The target was a PIN domain-containing protein from Hyphomicrobiales.

Target sequence: MRLLLDTHVLIAFSKGQLERTYPVIATGLALTEHDVALSAVSLWEIAIKARLGKLDAGMPPANLAVFFEAAGLTILPITHHHVVAEVSPEPVTRDPFDRLLLAQCWTEQRFLVTVDHALRDHPLAARFP

Starting minibinder sequence: QSEELVRENRVDDLVVVDRLTESFLAERERRKAAGSTATSDEDLAEFVEIVRAEARRVRAARQ

Predicted complex (target, then binder):
């Protein structure tokens, strides 16, 4: 599957806590080969919230890109196609970070791996067997 | 029985890296407590090579 990880999943991964925190997601990622990506928007969200003292990513935000690439994740840039995309059906979330993640899934033909109940019912949310 | 059940572990998955990350962060904290002056960039460079080596080993074993 072609996947995009949400920011919460990425934070659990950068802390070495993915399997402990999100065991269903960890099992799903382990059972099949995937093309797994993250968005530059998630890195920006982490950098903002870490600077505000609102989250801990287990390492400095400046180190995350190198870490995630070493782990085999693709980092998607934000393009003008992403920011103007009209996702169908309309996302129920109002969070601009989450809406952009869904827009990138829509544009890049990826499924969002998410723990957010507001996002899980969207057709672009990943389903594991 | 599927190939998945015959193969012991899909070690090229992110769960292997997740476990390596936990060990790395614990080791970094232990080195700091012991007086290490290594920067976070230096520690990360060492960890990146560990992760890349493991990913190559896992992919080779999957052949």
């Amino acid at each position: 599957m072609r996947l995009l990880l949400d920011t919460h999943v990425l934070i659990a991964f950068s802390k070495g806590q993915l399997e402990r925190t999100y065991p269903v997601i960890a099992t799903g990622l382990a059972l099949t080969e995937h093309d797994v990506a993250l968005s530059a928007v998630s890195l920006w969200e982490i950098a903002i919230k870490a600077r505000l003292g609102k989250l801990d990513a287990g390492m400095p935000p400046a180190n995350l890109a190198v870490f995630f690439e070493a782990a085999g994740l693709t980092i998607l840039p934000i393009t003008h196609h992403h920011v103007v995309a009209e996702v169908s059906p309309e996302p129920v979330t109002r969070d601009p970070f989450d809406r952009l993640l869904l827009a990138q899934c829509w544009t890049e033909q990826r499924f969002l791996v998410t723990v957010d109940h507001a996002l899980r019912d969207h057709p672009l949310a990943a389903r594991f067997p | 029985q599927s190939e998945e059940l015959v193969r012991e572990n899909r070690v090229d998955d992110l769960v292997v890296v997740d476990r390596l990350t936990e060990s790395f962060l614990a080791e970094r904290e232990r080195r700091k407590a012991a007086g290490s002056t290594a920067t976070s960039d230096e520690d990360l460079a060492e960890f990146v090579e560990i992760v890349r080596a493991e990913a190559r080993r896992v992919r080779a074993a999957r052949q």

Every structure and outcome here reflects a computed prediction of the interface, and none was measured in a laboratory.

The first round put asparagine in place of Asp13 and serine in place of Asp41, and this binder outperformed the start in silico. In the binder's loop, Asn13 rested against target Ala30, which the aspartate had only grazed. In helix 3, Ser41 gave up a hydrogen bond to target Asn63. Neither mutation could be credited alone, and both entered the template, the running best on which each new variant was built.

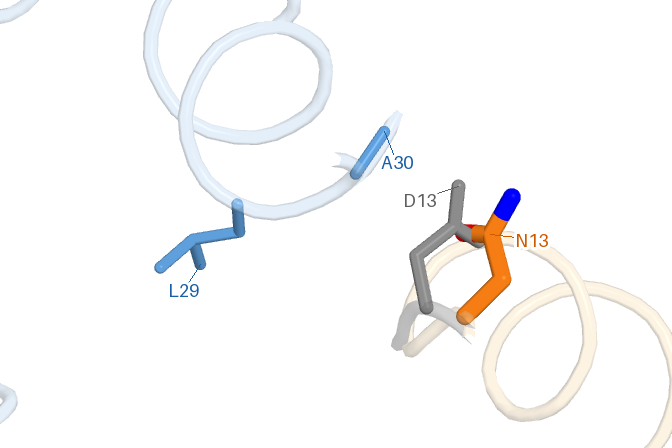
Asparagine in place of Asp13 near target Leu29 and Ala30, with the old side chain gray, the new one orange and target residues blue. The close-ups each come from a single predicted structure, whose polar contacts are dashed; the text follows the consensus of the predictions, so the two can differ.

Round two tried asparagine in place of Arg10 and tyrosine in place of Arg19. Predicted binding was sharply reduced. Position 10, in helix 1, lost its contact with target Gly72, and position 19, in helix 2, lost its salt bridge to target Glu19. Either loss could have contributed.

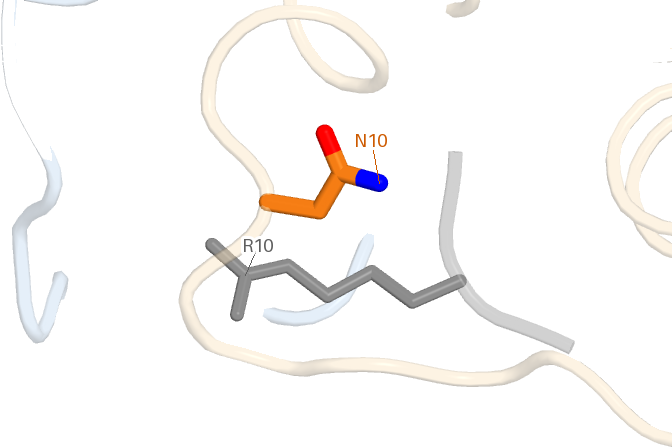
Asparagine in place of Arg10, with the old binder overlaid on the new pose.

In round three, aspartate in place of Arg10 and tryptophan in place of Val17 left predicted binding essentially unchanged. The contact with target Gly72 disappeared again, while the larger tryptophan in helix 2 kept target Phe13 and Ala71 and also reached Ala70. Gains and losses may have cancelled, and neither mutation was kept.

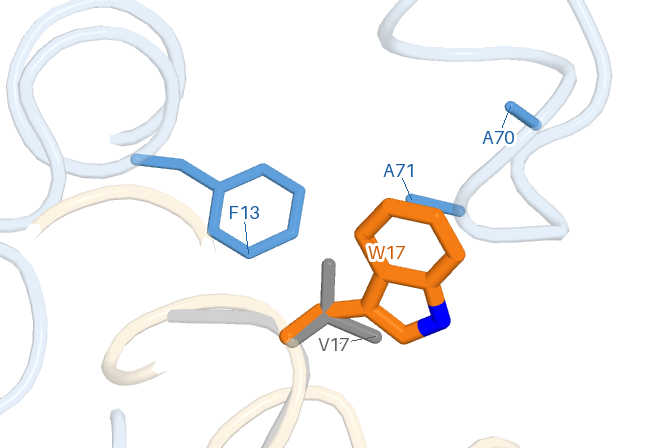
Tryptophan in place of Val17, beside target Phe13, Ala70 and Ala71.

Phenylalanine in place of Ser40, in round four, was predicted to be advantageous. From helix 3, the serine had lain against target Pro60, whereas the ring spread across Met59, Pro60 and Asn63. The neighboring binder Ser41 also gained a hydrogen bond to target Asn63. Covering more surface probably outweighed the contacts lost at binder Asn13 and Arg28, and Phe40 joined the template.

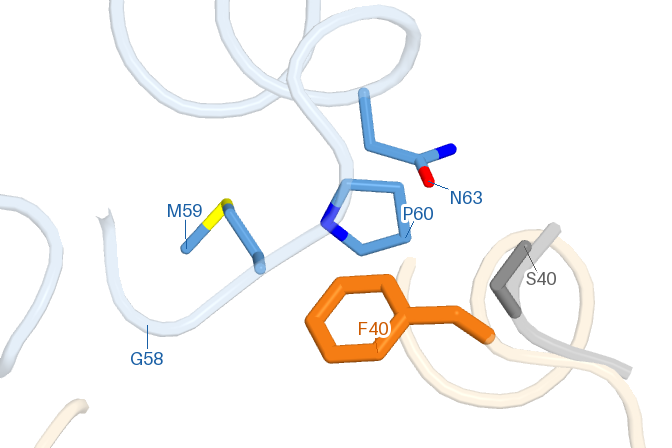
Phenylalanine in place of Ser40, with target Gly58, Met59, Pro60 and Asn63.

Round five combined glutamate in place of Val6 with histidine in place of Phe40, and the variant underperformed in silico. Histidine met the same target residues as phenylalanine and added a hydrogen bond to Asn63, while binder position 6 had no lasting contact in either form. The contacts did not explain the decline.

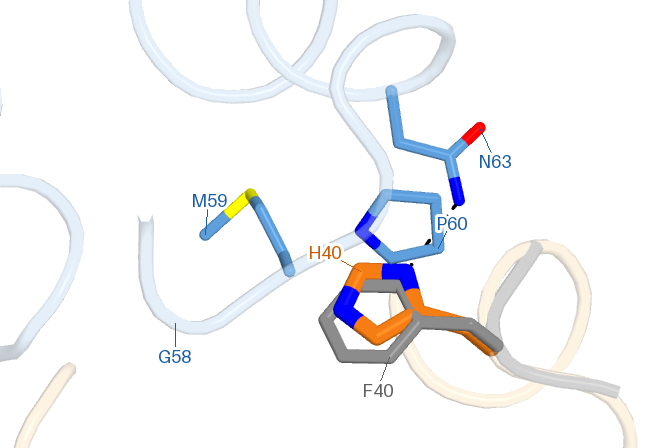
Histidine in place of Phe40, with target Gly58, Met59, Pro60 and Asn63.

Alanine in place of Leu14, the sole mutation of round six, was predicted to be severely damaging. From helix 2, the leucine had nestled against target Phe13, Val36 and Leu73, and without it the binder could not be placed reliably. A methyl group was presumably too short to cover this hydrophobic patch.

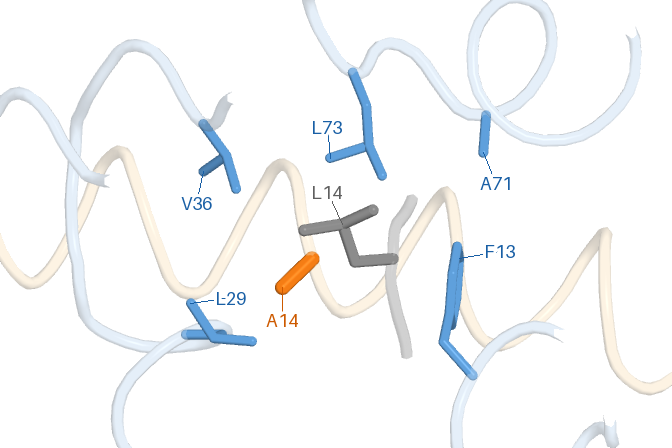
Alanine in place of Leu14, overlaid on the earlier pose with target Phe13, Leu29, Val36, Ala71 and Leu73.

Round seven put threonine in place of Leu44, and predicted binding fell steeply. This helix 3 leucine had lain across target Asn63, Val66 and Phe67, but threonine held no stable contact. Being shorter and more polar, it probably lacked both the reach and the chemistry for that largely nonpolar surface.

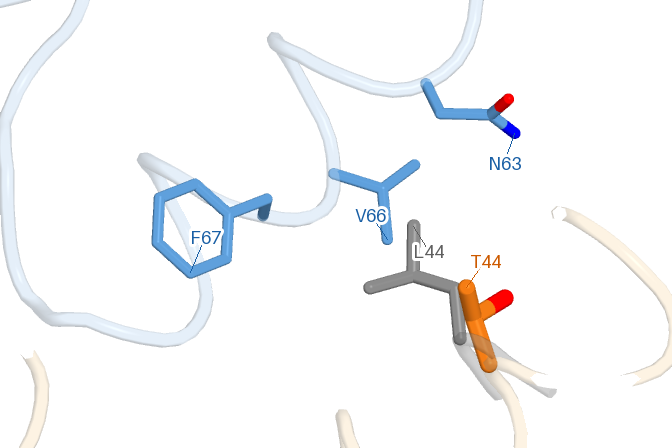
Threonine in place of Leu44, with target Asn63, Val66 and Phe67.

With tyrosine in place of Arg10 and valine in place of Phe40, the binder of round eight greatly underperformed in silico. In the template, Arg10 had hydrogen-bonded to the backbone of target His34, and Phe40 had covered the patch around target Pro60. The variant had no dependable modelled position, so the damage could not be traced to either mutation.

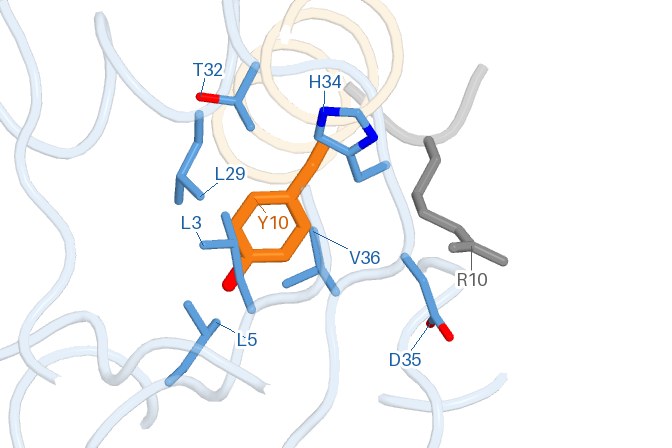
Tyrosine in place of Arg10, overlaid on the earlier pose with target residues including His34, Asp35 and Val36.

Round nine brought alanine in place of Val6 and tryptophan in place of Glu22, a pair predicted to be tolerated. Position 6 still had no regular partner. In helix 2, tryptophan stayed against target Gly16 and exchanged a salt bridge to target Arg20 for contact with Gln17. The trade appeared roughly even, and the template stood.

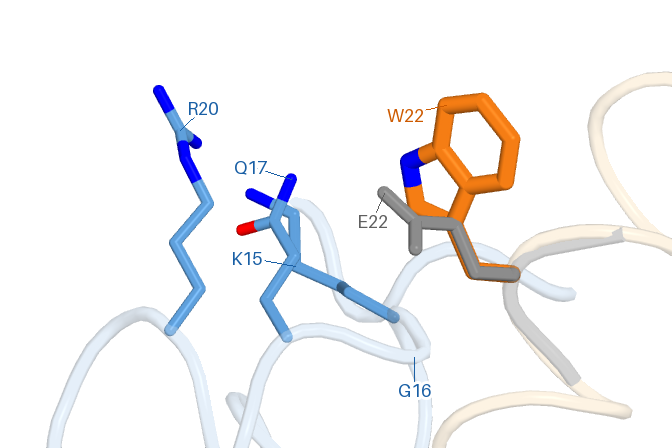
Tryptophan in place of Glu22, with target Lys15, Gly16, Gln17 and Arg20.

In round ten, arginine in place of Glu4 and glutamate in place of Arg10 strongly reduced predicted binding. These charge reversals in helix 1 removed a glancing contact with target Glu33 and the hydrogen bond to the backbone of target His34. Glutamate cannot donate hydrogen bonds as arginine does. Yet aspartate at position 10 had been tolerated in round three, so any penalty for an acid there seemed to depend on the rest of the binder.

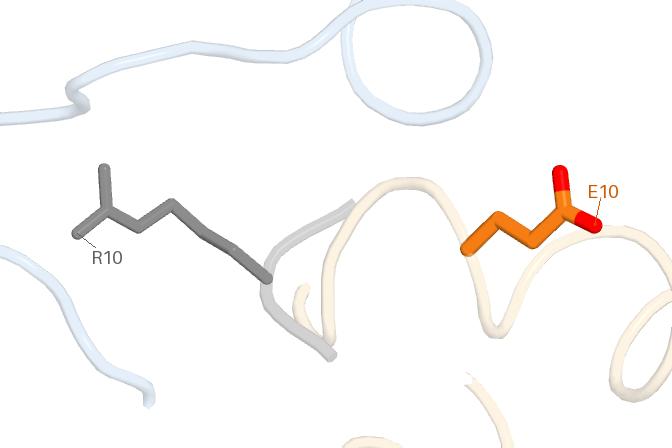
Glutamate in place of Arg10, with the old binder overlaid on the new pose.

Serine in place of Val6, in round eleven, made no appreciable difference to predicted binding and was not retained. Neither side chain engaged the target consistently, which probably explained the tolerance in this template.

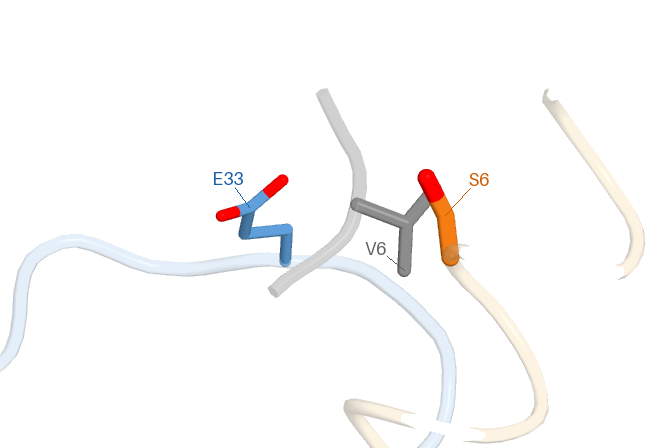
Serine in place of Val6 near target Glu33, with the old binder overlaid on the new pose.

Round twelve put leucine in place of Asp12, and predicted binding was greatly improved. The loop residue itself made little contact: aspartate had brushed target Ala30, and leucine brushed Ala70 and Ala71. The larger change came in helix 1, where binder Leu5 now met target Glu69 and Ala70, and binder Val6 also met Glu69. Exchanging a charge for a nonpolar group may have let the loop and helix settle differently, so that the benefit arose indirectly. Leu12 was carried forward.

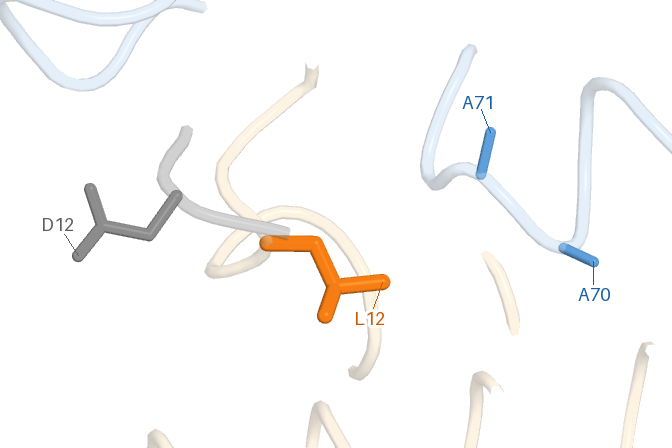
Leucine in place of Asp12 near target Ala70 and Ala71, with the old binder overlaid on the new pose.

Histidine in place of both Asp18 and Arg19, in round thirteen, was predicted to be highly damaging. In helix 2, Asp18 had hydrogen-bonded to the backbone of target Gln17, Leu18 and Glu19, despite the nearby negative charge of that glutamate. His18 kept the packing but lost those bonds, and His19 made a hydrogen bond to target Glu19 instead of a salt bridge. A carboxylate is well suited to accepting bonds from backbone amides, so its loss was a plausible cause, though not an isolated one.

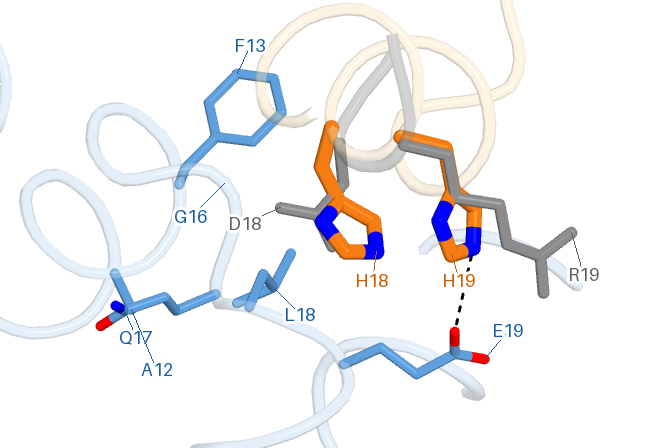
Histidine in place of Asp18 and Arg19, with target residues including Phe13, Gly16, Gln17, Leu18 and Glu19.

Round fourteen tried glutamate in place of Arg19, and predicted binding stayed about level, leaving the template as it was. The salt bridge to target Glu19 gave way to a close pair of like charges at no evident cost. The bridge therefore seemed dispensable, which cast suspicion on the other mutations of rounds two and thirteen without clearing tyrosine or histidine at position 19.

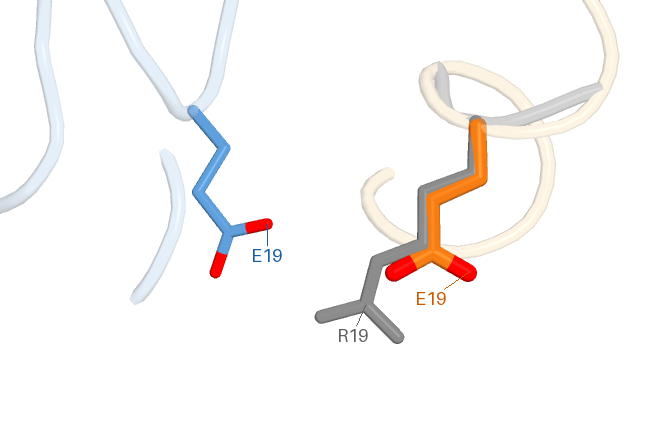
Glutamate in place of binder Arg19, beside target Glu19.

In round fifteen, the binder with leucine in place of Val6 underperformed in silico. Since round twelve, the valine had sat against target Glu69, Gly72 and Leu73, and leucine retained only Glu69. A position that had accepted alanine and serine while disengaged now appeared to need a particular fit.

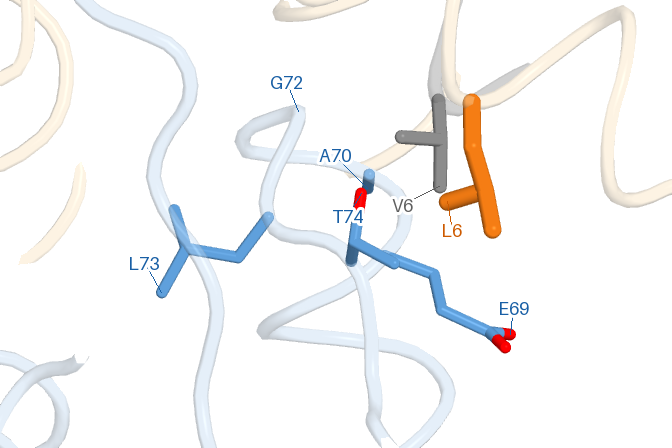
Leucine in place of Val6, with target Glu69, Ala70, Gly72, Leu73 and Thr74.

Leucine in place of Asn13, in round sixteen, reduced predicted binding by a wide margin. Position 13 let go of target Ala30, which binder Val11 took up, and binder Leu5 and Val6 lost contacts around target Glu69. The loop again seemed to govern how helix 1 was seated, with leucine having opposite effects at adjacent positions.

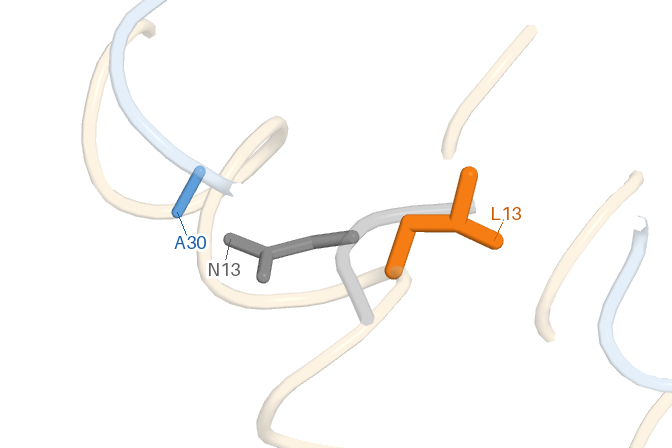
Leucine in place of Asn13, near target Ala30.

Round seventeen put glycine in place of Leu14, which was predicted to be damaging. Packing against target Phe13, Leu29, Val36 and Leu73 vanished, although glycine formed a main-chain hydrogen bond with Leu29 and binder Asn9 came to rest on target Ala70. The uncovered hydrophobic patch was again the likely cause. The decline was milder than with alanine, but the templates differed, so this did not show glycine to be the better substitute.

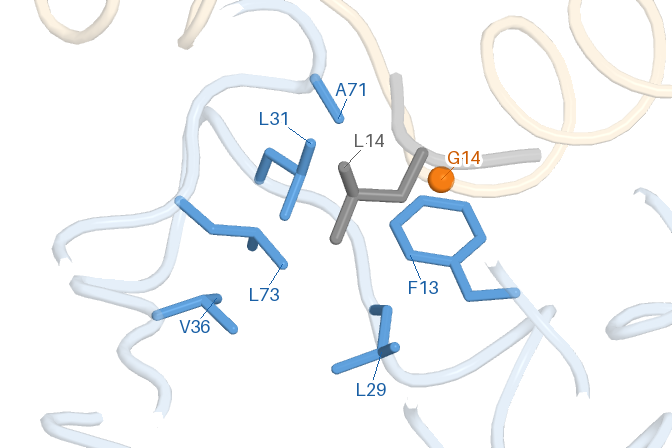
Glycine in place of Leu14, with target residues including Phe13, Leu29, Val36 and Leu73.

The best design overall came from round twelve and far outperformed the start in silico. It carried leucine in place of Asp12, asparagine in place of Asp13, phenylalanine in place of Ser40 and serine in place of Asp41.

Final sequence: QSEELVRENRVLNLVVVDRLTESFLAERERRKAAGSTATFSEDLAEFVEIVRAEARRVRAARQ

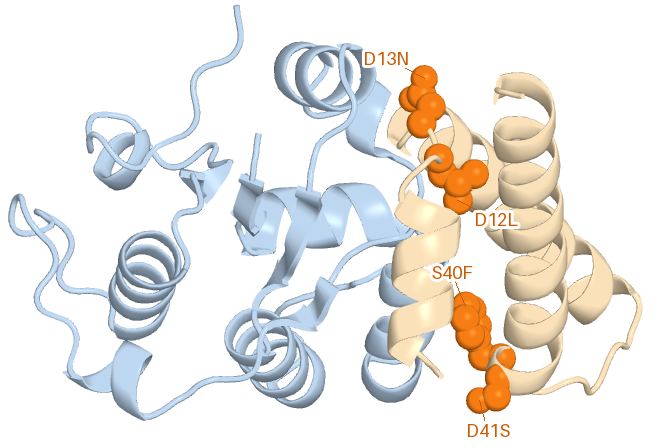
The whole final complex, with the target pale blue, the binder pale orange and side chains that differ from the start as orange spheres.

Against this target, the predictions favored sizeable hydrophobic side chains on the binder: Leu14 on target Phe13, Leu29, Val36 and Leu73, Leu44 on target Val66 and Phe67, and Phe40 over target Met59 and Pro60. They also favored keeping Asp18 against the backbone of target Gln17 to Glu19, though that evidence came from a paired mutation. In the loop they preferred nonpolar Leu12 beside polar Asn13, an arrangement that brought binder Leu5 and the compact Val6 to the surface around target Glu69.

Binder positions 19 and 22 could apparently spare their salt bridges, while Arg10 looked safer retained, although it was never changed alone. The predictions argued most clearly against shrinking Leu14, putting a small polar residue at position 44, and placing leucine at position 6 or 13.